User: The surface this binder covers is a mostly helical patch on an EthD domain-containing protein from Pleosporineae. The binder is a 76-residue miniprotein.

Target: MTISVIILYTRRADISPAEFRRYIEEVHVPIQKSVMGEYFPLSFSRKYVSRVDSGAGDRLGAPYASRKHGDPASPVVLVGSPDQLGWDMMGEMIFRDELHLQQCYAAINSLKGQQMKDDEENFSETHQLKVVLMSESTAA

Starting binder: MRRRGSRRERRRERRERWRESILVNMAILERTLEYYQNRALKDNSPKPKEQYEEFRKQYRKHRPENLEELERLDEE

Modelled complex:
């Protein structure tokens, strides 16, 4: 049974959403691959929150996400308050089994893994980092 | 002058936090190895033993690195 882990990054206020995405994809993910090595997840999908300046809120008729009324870098939140979203990228890591997850976790927390943790400060609010193990039951 | 004292204090604080993170990593390695060792002792099928040996390879690679770094920090 595969295991899903969600990682949530919060963008630093002093970088744009475009730079946040570019940095993660072009700089940070290569560091993650190097640190995790053979224990890299089977897949690591990354999804970035849409921003008001994309126009998506206007196309969906979401007045709180209109380009006329919001910070262009604000998230497009269809239900709820943008201020309470708290993250800007959701990553899903899929592991073969519990051993694979534990091997990756140990690699991330190794001496080499400190490079990855230090690099997170270059694009994210590290005190807001969330890493969440998803439900262990597939039969429920 | 004042900067020199402050930099010395900050280096000591960073060294202590680094030492703590190494100790946390060692604890992760040891708890995980013990978990799989106990499973292999309770279940005689091949899979628990294979899992233990697979993680043990990682443990044997990283533990000496952690001990060497702790020794280096203690000498500074």
């Amino acid at each position: 049974m595969t295991i899903s882990v969600i990682i949530l990054y919060t963008r630093r206020a002093d970088i744009s959403p475009a730079e946040f995405r570019r940095y993660i994809e072009e700089v940070h993910v290569p560091i993650q691959k190097s640190v995790m090595g053979e224990y890299f997840p089977l897949s690591f999908s990354r999804k970035y929150v849409s921003r008001v300046d994309s126009g998506a809120g206007d196309r969906l008729g979401a007045p709180y996400a209109s380009r006329k009324h919001g910070d262009p870098a604000s998230p497009v939140v269809l239900v709820g308050s943008p201020d309470q979203l708290g993250w800007d990228m959701m990553g899903e890591m899929i592991f073969r089994d519990e051993l694979h997850l534990q091997q990756c976790y140990a690699a991330i927390n190794s001496l080499k893994g400190q490079q990855m943790k230090d690099d997170e400060e270059n694009f994210s609010e590290t005190h807001q980092l969330k890493v969440v193990l998803m439900s262990e039951s597939t039969a429920a | 002058m004042r900067r020199r004292g402050s930099r010395r204090e900050r280096r000591r604080e960073r060294r202590e936090r680094w030492r703590e993170s190494i100790l946390v990593n060692m604890a992760i390695l040891e708890r995980t190895l013990e978990y799989y060792q106990n499973r292999a002792l309770k279940d005689n099928s091949p899979k628990p033993k294979e899992q233990y040996e697979e993680f043990r390879k990682q443990y044997r690679k990283h533990r000496p690195e952690n001990l060497e770094e702790l020794e280096r920090l203690d000498e500074e």

What does that patch offer?

Reply: It runs from the target's Glu98 to Lys117, with Tyr39 joining from a loop. Leu99, Ala106, Ala107 and Leu111 supply nonpolar surface among polar residues such as Gln102, Gln103, Asn109 and Gln114. Two binder helices lie against it. Every structure and outcome here is computed, with nothing measured in a lab. Each variant is compared with the reference, the best design so far.

User: What does His62→Tyr do? In the binder's second helix, His62 only grazes the target's Ser110.

Reply: Predicted binding is improved, and this becomes the reference. Tyr62 packs against the target's Ala106, Ala107 and Ser110. Alanines leave room for a large neighbour, and the longer aromatic side chain probably covers surface that histidine leaves open.

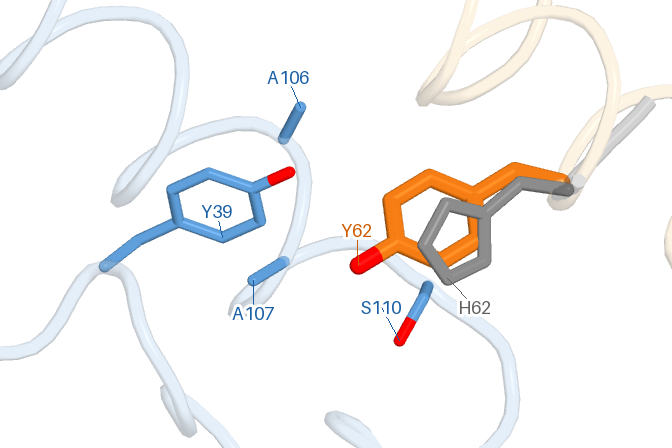
His62→Tyr near the target's Ala106, Ala107 and Ser110, with the old side chain gray, the new one orange and target residues blue. In every panel, a dashed line is a polar contact in that particular model; the discussion ignores those that don't recur across predictions.

User: And Tyr35→Ala, in the first helix? The tyrosine brushes the target's Glu98 and Gln102.

Reply: Predicted binding is reduced. Ala35 makes no lasting contact, and the neighbouring Tyr36 loses its hydrogen bonds to the target, although the binder's Arg39 gains a salt bridge with Glu98. The ring may support this end of the interface more than its light contact suggests.

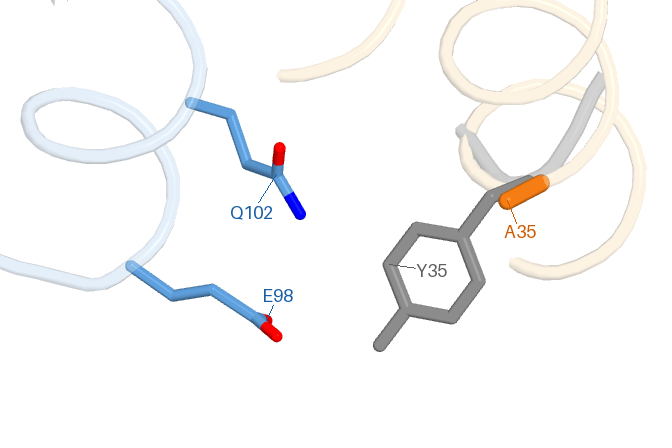
Tyr35→Ala beside the target's Glu98 and Gln102.

User: What about Leu29→Ile + Glu54→Ile + Phe55→Tyr? Leu29 skims the target's Ala106, Glu54 lies against Leu99 and hydrogen-bonds to Gln103, and Phe55 rests on Leu99 and Ala106.

Reply: Predicted binding is greatly reduced, and the binder has no reliable placement. A hydroxyl pushed against nonpolar surface or a lost hydrogen bond could be responsible, but the three swaps cannot be separated.

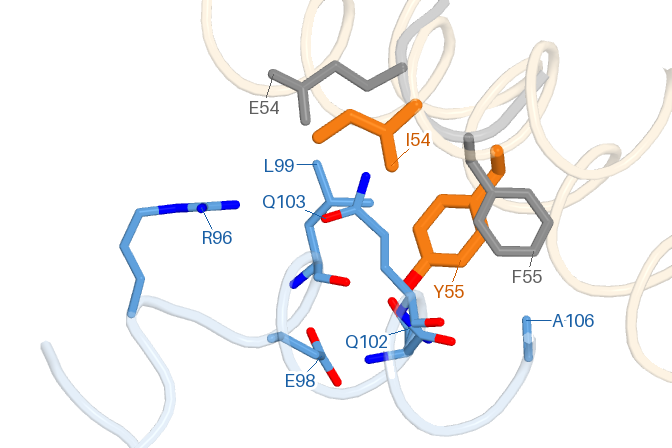
Phe55→Tyr and Glu54→Ile overlaid on the reference pose, near the target's Leu99, Gln103 and Ala106.

User: How does Tyr36→Gln fare? This first-helix tyrosine packs on the target's Leu99 and Gln102, hydrogen-bonding to the backbone of the former and also to the latter.

Reply: It leaves predicted binding essentially unchanged, so the reference stays. Gln36 keeps only the bond to Gln102. Meanwhile the binder's Tyr35 settles against Glu98 and its Gln51 hydrogen-bonds to the target's Asp97, which may offset the missing ring.

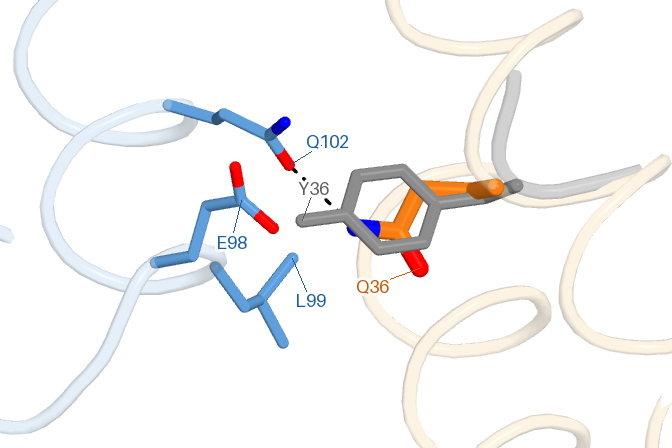
Tyr36→Gln beside the target's Glu98, Leu99 and Gln102.

User: Take Ser21→Phe + Glu54→Gln + Glu69→Tyr. Ser21 just reaches the target's Gln114, Glu54 contacts Leu99 and Gln103, and Glu69 lies on Leu111.

Reply: Together they reduce predicted binding. Phe21 spreads over the target's Asn109, Ser110, Gln114 and Lys117, and Tyr69 stays on Leu111. However, Gln54 lacks the hydrogen bond to Gln103, and the binder's Trp18 leaves Leu111. Those losses may outweigh the added packing, though no single swap can be blamed.

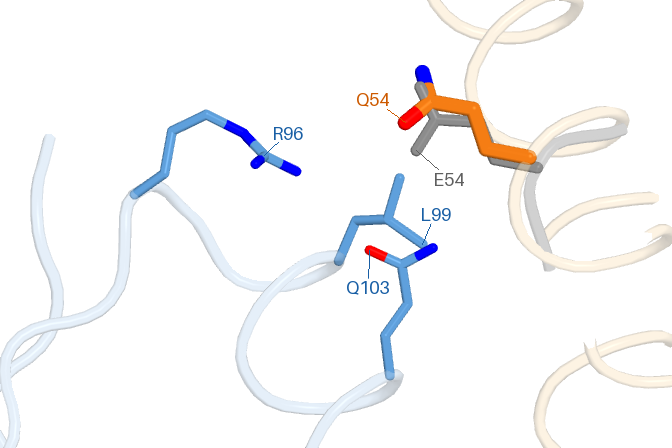
Glu54→Gln near the target's Arg96, Leu99 and Gln103.

User: What happens with Gln58→Trp? From the second helix, Gln58 packs against the target's Tyr39 and Gln103 and hydrogen-bonds to the Gln103 backbone.

Reply: Predicted binding is sharply reduced, with no dependable pose. The rigid double ring is probably too bulky for the space beside those two residues.

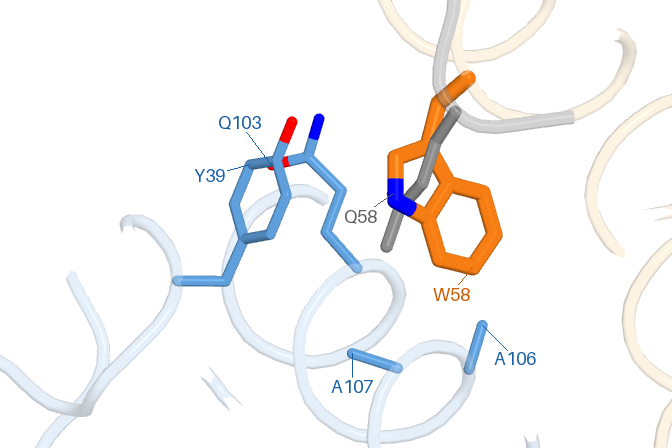
Gln58→Trp among the target's Tyr39, Gln103, Ala106 and Ala107.

User: And Gln58→Leu, replacing that same glutamine?

Reply: Here predicted binding is about the same, and the glutamine stays. Leu58 packs on the target's Tyr39 and Gln103 without the hydrogen bond. Leucine is close to glutamine in size, which suggests that fit matters more here than polarity.

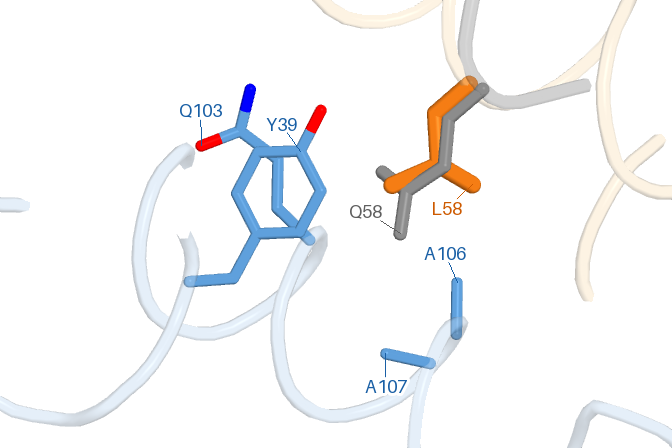
Gln58→Leu among the target's Tyr39, Gln103, Ala106 and Ala107.

User: What of Tyr36→Phe? The tyrosine has its packing and two hydrogen bonds at the target's Leu99 and Gln102.

Reply: The swap improves predicted binding and is carried forward. Phe36 packs on both residues without hydrogen bonds, while the binder's Tyr35 packs on Glu98 and its Arg39 forms a salt bridge with that glutamate. Dropping the hydroxyl may let this end of the helix settle better. As with glutamine here, neighbours seem to make up for lost bonds.

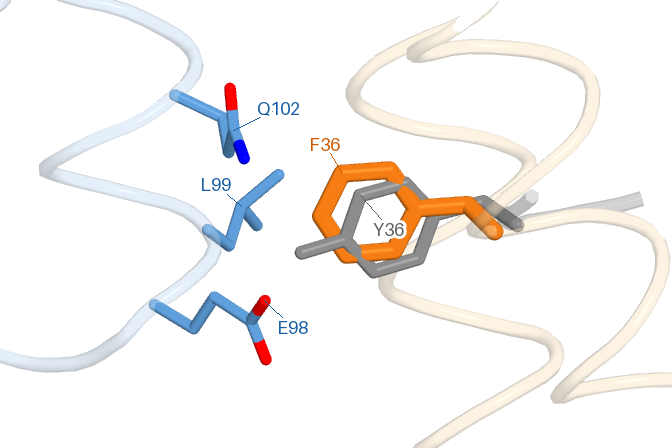
Tyr36→Phe beside the target's Glu98, Leu99 and Gln102.

User: Consider Phe36→Gln + Glu54→Lys + Glu65→Pro. Phe36 sits on the target's Leu99 and Gln102, Glu54 on Leu99, and Glu65 lightly touches Leu111.

Reply: Predicted binding is heavily reduced, and no clear pose emerges. Glutamine at 36 is tolerated in the earlier variant, so suspicion falls more on the charge reversal or on proline, which tends to disrupt helices. Neither is tested alone.

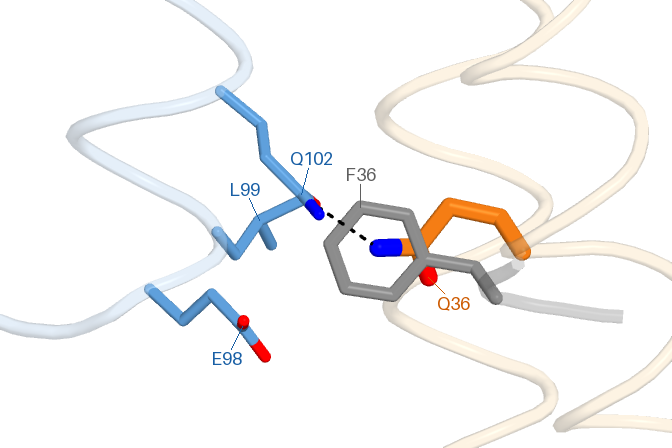
Phe36→Gln beside the target's Glu98, Leu99 and Gln102.

User: How about Ile28→Trp + Gln58→Phe + Glu65→Met? Ile28 packs on the target's Tyr105 and Asn109, Gln58 meets Tyr39 and Gln103, and Glu65 grazes Leu111.

Reply: The result is a large reduction in predicted binding, with the binder's position uncertain. Crowding by the two new rings is plausible and would agree with tryptophan's effect at 58, but the cause is not isolated.

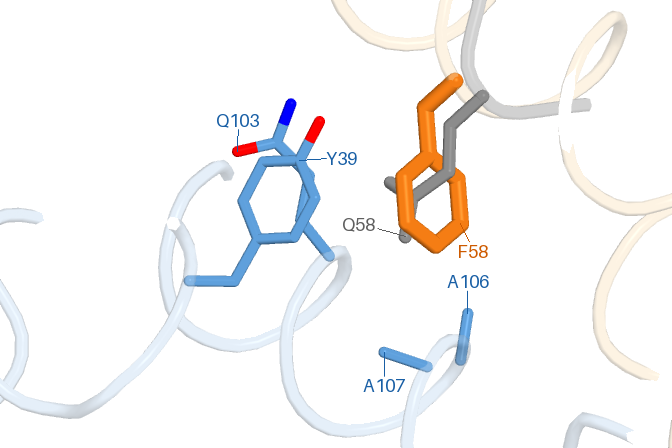
Gln58→Phe among the target's Tyr39, Gln103, Ala106 and Ala107.

User: What comes of Arg31→Gln + Gln51→Ser + Glu69→Asp? Arg31 brushes the target's Tyr105, Gln51 packs on Leu99, and Glu69 on Leu111.

Reply: Predicted binding is strongly reduced. Gln31 has no stable contact, Ser51 hardly reaches Leu99, and Asp69 remains on Leu111. The binder's Tyr62 loses Ser110, while its Trp18 gains the target's Gln115 and Asp118 and its Ser21 packs on Gln114. The shorter side chains may let the binder shift, though the contacts do not readily explain so large a drop.

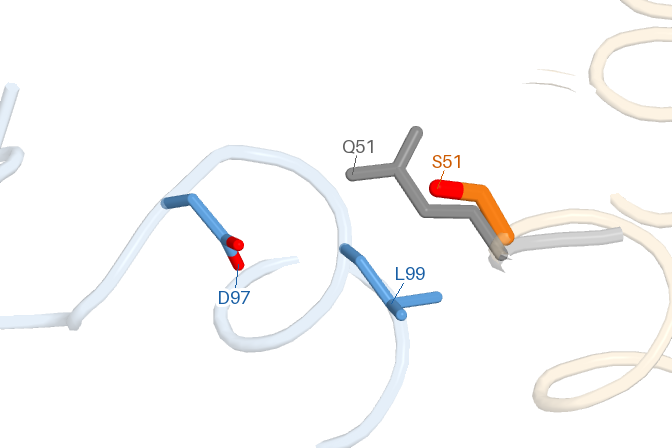
Gln51→Ser near the target's Asp97 and Leu99.

User: And Asn25→Val? This first-helix asparagine packs on the target's Asn109 and hydrogen-bonds to its backbone.

Reply: That one swap greatly reduces predicted binding. Val25 still touches Asn109, but its side chain cannot form hydrogen bonds. The position probably needs a polar group in these polar surroundings, and valine also suits helices rather poorly.

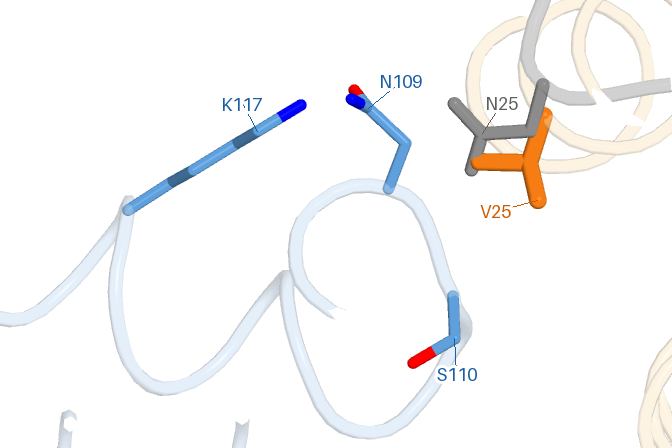
Asn25→Val near the target's Asn109, Ser110 and Lys117.

User: What does Phe55→His do? The phenylalanine, in the second helix, lies across the target's Leu99, Gln103 and Ala106.

Reply: Predicted binding is much reduced, and the binder cannot be placed with confidence. Histidine keeps a ring but is smaller and more polar, so it likely covers this largely nonpolar spot poorly.

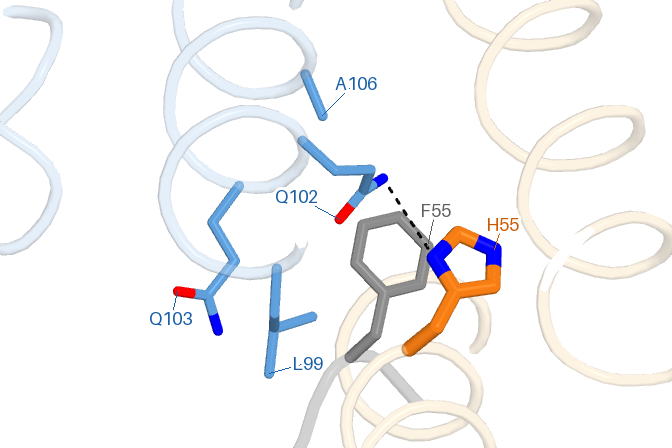
Phe55→His among the target's Leu99, Gln102, Gln103 and Ala106.

User: Take Trp18→Leu + Asn25→Asp + Leu29→Asn, all in the first helix. Trp18 packs on the target's Leu111 and Gln114, Asn25 bonds to the Asn109 backbone, and Leu29 skims Ala106.

Reply: With these, predicted binding is improved, and all three enter the reference. Leu18 keeps only Gln114. Asp25 gives up the backbone bond but still packs on Asn109, hydrogen-bonds to Gln114 and forms a salt bridge with Lys117. Asn29 packs on Ala106 and bonds to its backbone.

Elsewhere, the binder's Glu54 bonds to Gln103 and its Asn66 to the Leu111 backbone, while its Gln51 leaves Leu99. The richer polar network is a likely reason, though the credit belongs to the set.

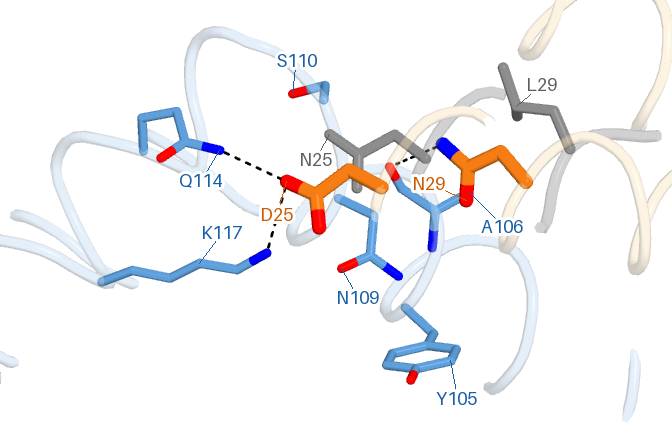
Asn25→Asp and Leu29→Asn near the target's Ala106, Asn109, Gln114 and Lys117.

User: What about Ser21→Asn? The serine now hydrogen-bonds to the target's Gln114.

Reply: Predicted binding is effectively unchanged, and the serine is kept. Asn21 makes the same bond, so either small polar residue seems to serve.

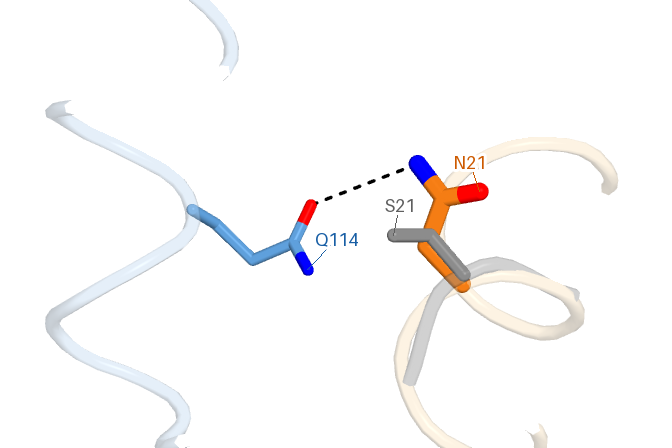
Ser21→Asn beside the target's Gln114.

User: And Asp25→Glu + Ile28→Tyr + Tyr62→Gln? Asp25 engages the target's Asn109, Gln114 and Lys117, Ile28 rests on Tyr105 and Asn109, and Tyr62 covers Ala106, Ala107 and Ser110.

Reply: This combination leaves predicted binding far reduced, without a trustworthy pose. It lengthens the acid, adds bulk at 28 and removes the ring over the alanines. Any of these could contribute.

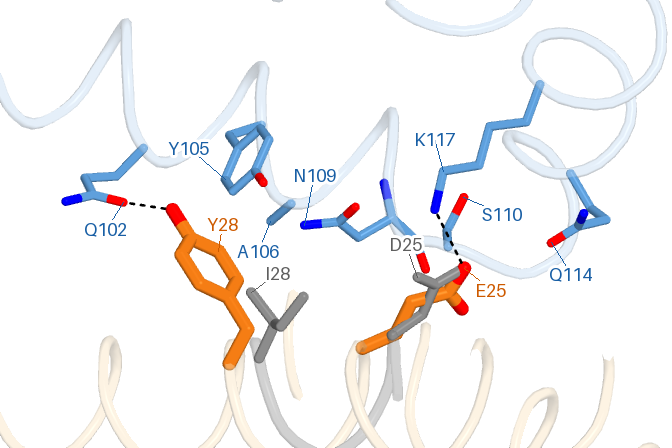
Asp25→Glu and Ile28→Tyr near the target's Tyr105, Asn109, Gln114 and Lys117.

User: How does Phe55→Glu fare? In this reference, the phenylalanine packs on the target's Gln103 and Ala106.

Reply: Predicted binding is severely reduced, and the pose is unresolved. Burying a charge against alanine is probably costly. This fits the histidine result and the variant containing tyrosine, since each brings a polar group to this position.

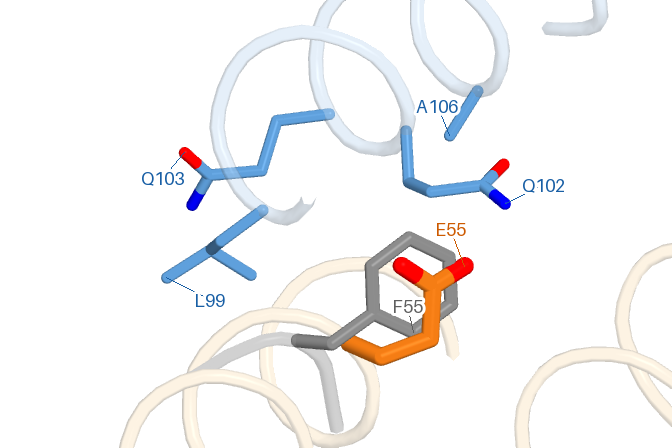
Phe55→Glu overlaid on the reference pose, near the target's Leu99, Gln103 and Ala106.

User: Which design comes out best overall?

Reply: It is the one carrying Trp18→Leu + Asn25→Asp + Leu29→Asn + Tyr36→Phe + His62→Tyr. Its predicted binding is greatly improved over the start, and its modelled interface is confident.

Final binder: MRRRGSRRERRRERRERLRESILVDMAINERTLEYFQNRALKDNSPKPKEQYEEFRKQYRKYRPENLEELERLDEE

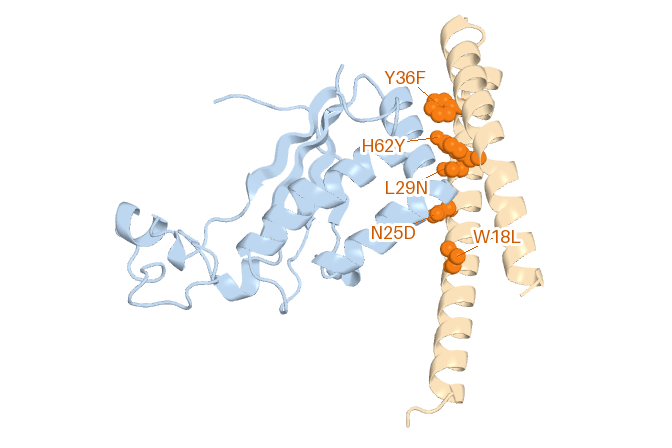
The whole final complex, with the target pale blue, the binder pale orange and side chains that differ from the start as orange spheres.

User: So what does this target want from a binder?

Reply: The predictions favor aromatic cover along the patch: the binder's Phe55 on the target's Gln103 and Ala106, Tyr62 over Ala106, Ala107 and Ser110, and Phe36 on Leu99 and Gln102. Beside them, the binder's Tyr35 and Arg39 engage the target's Glu98. Binder position 58 suits a medium-sized side chain, glutamine or leucine, against the target's Tyr39.

They also favor short polar residues on the first helix, with Asp25 facing the target's Gln114 and Lys117 and Asn29 reaching the Ala106 backbone, though those two arrive together with Leu18. Serine or asparagine serves at 21.

The predictions argue against polar replacements at binder position 55, tryptophan at 58, valine at 25 and trimming 35 to alanine. Large rings at 28, replacements for Glu54 and proline at 65 also look risky, but that evidence comes only from combined swaps.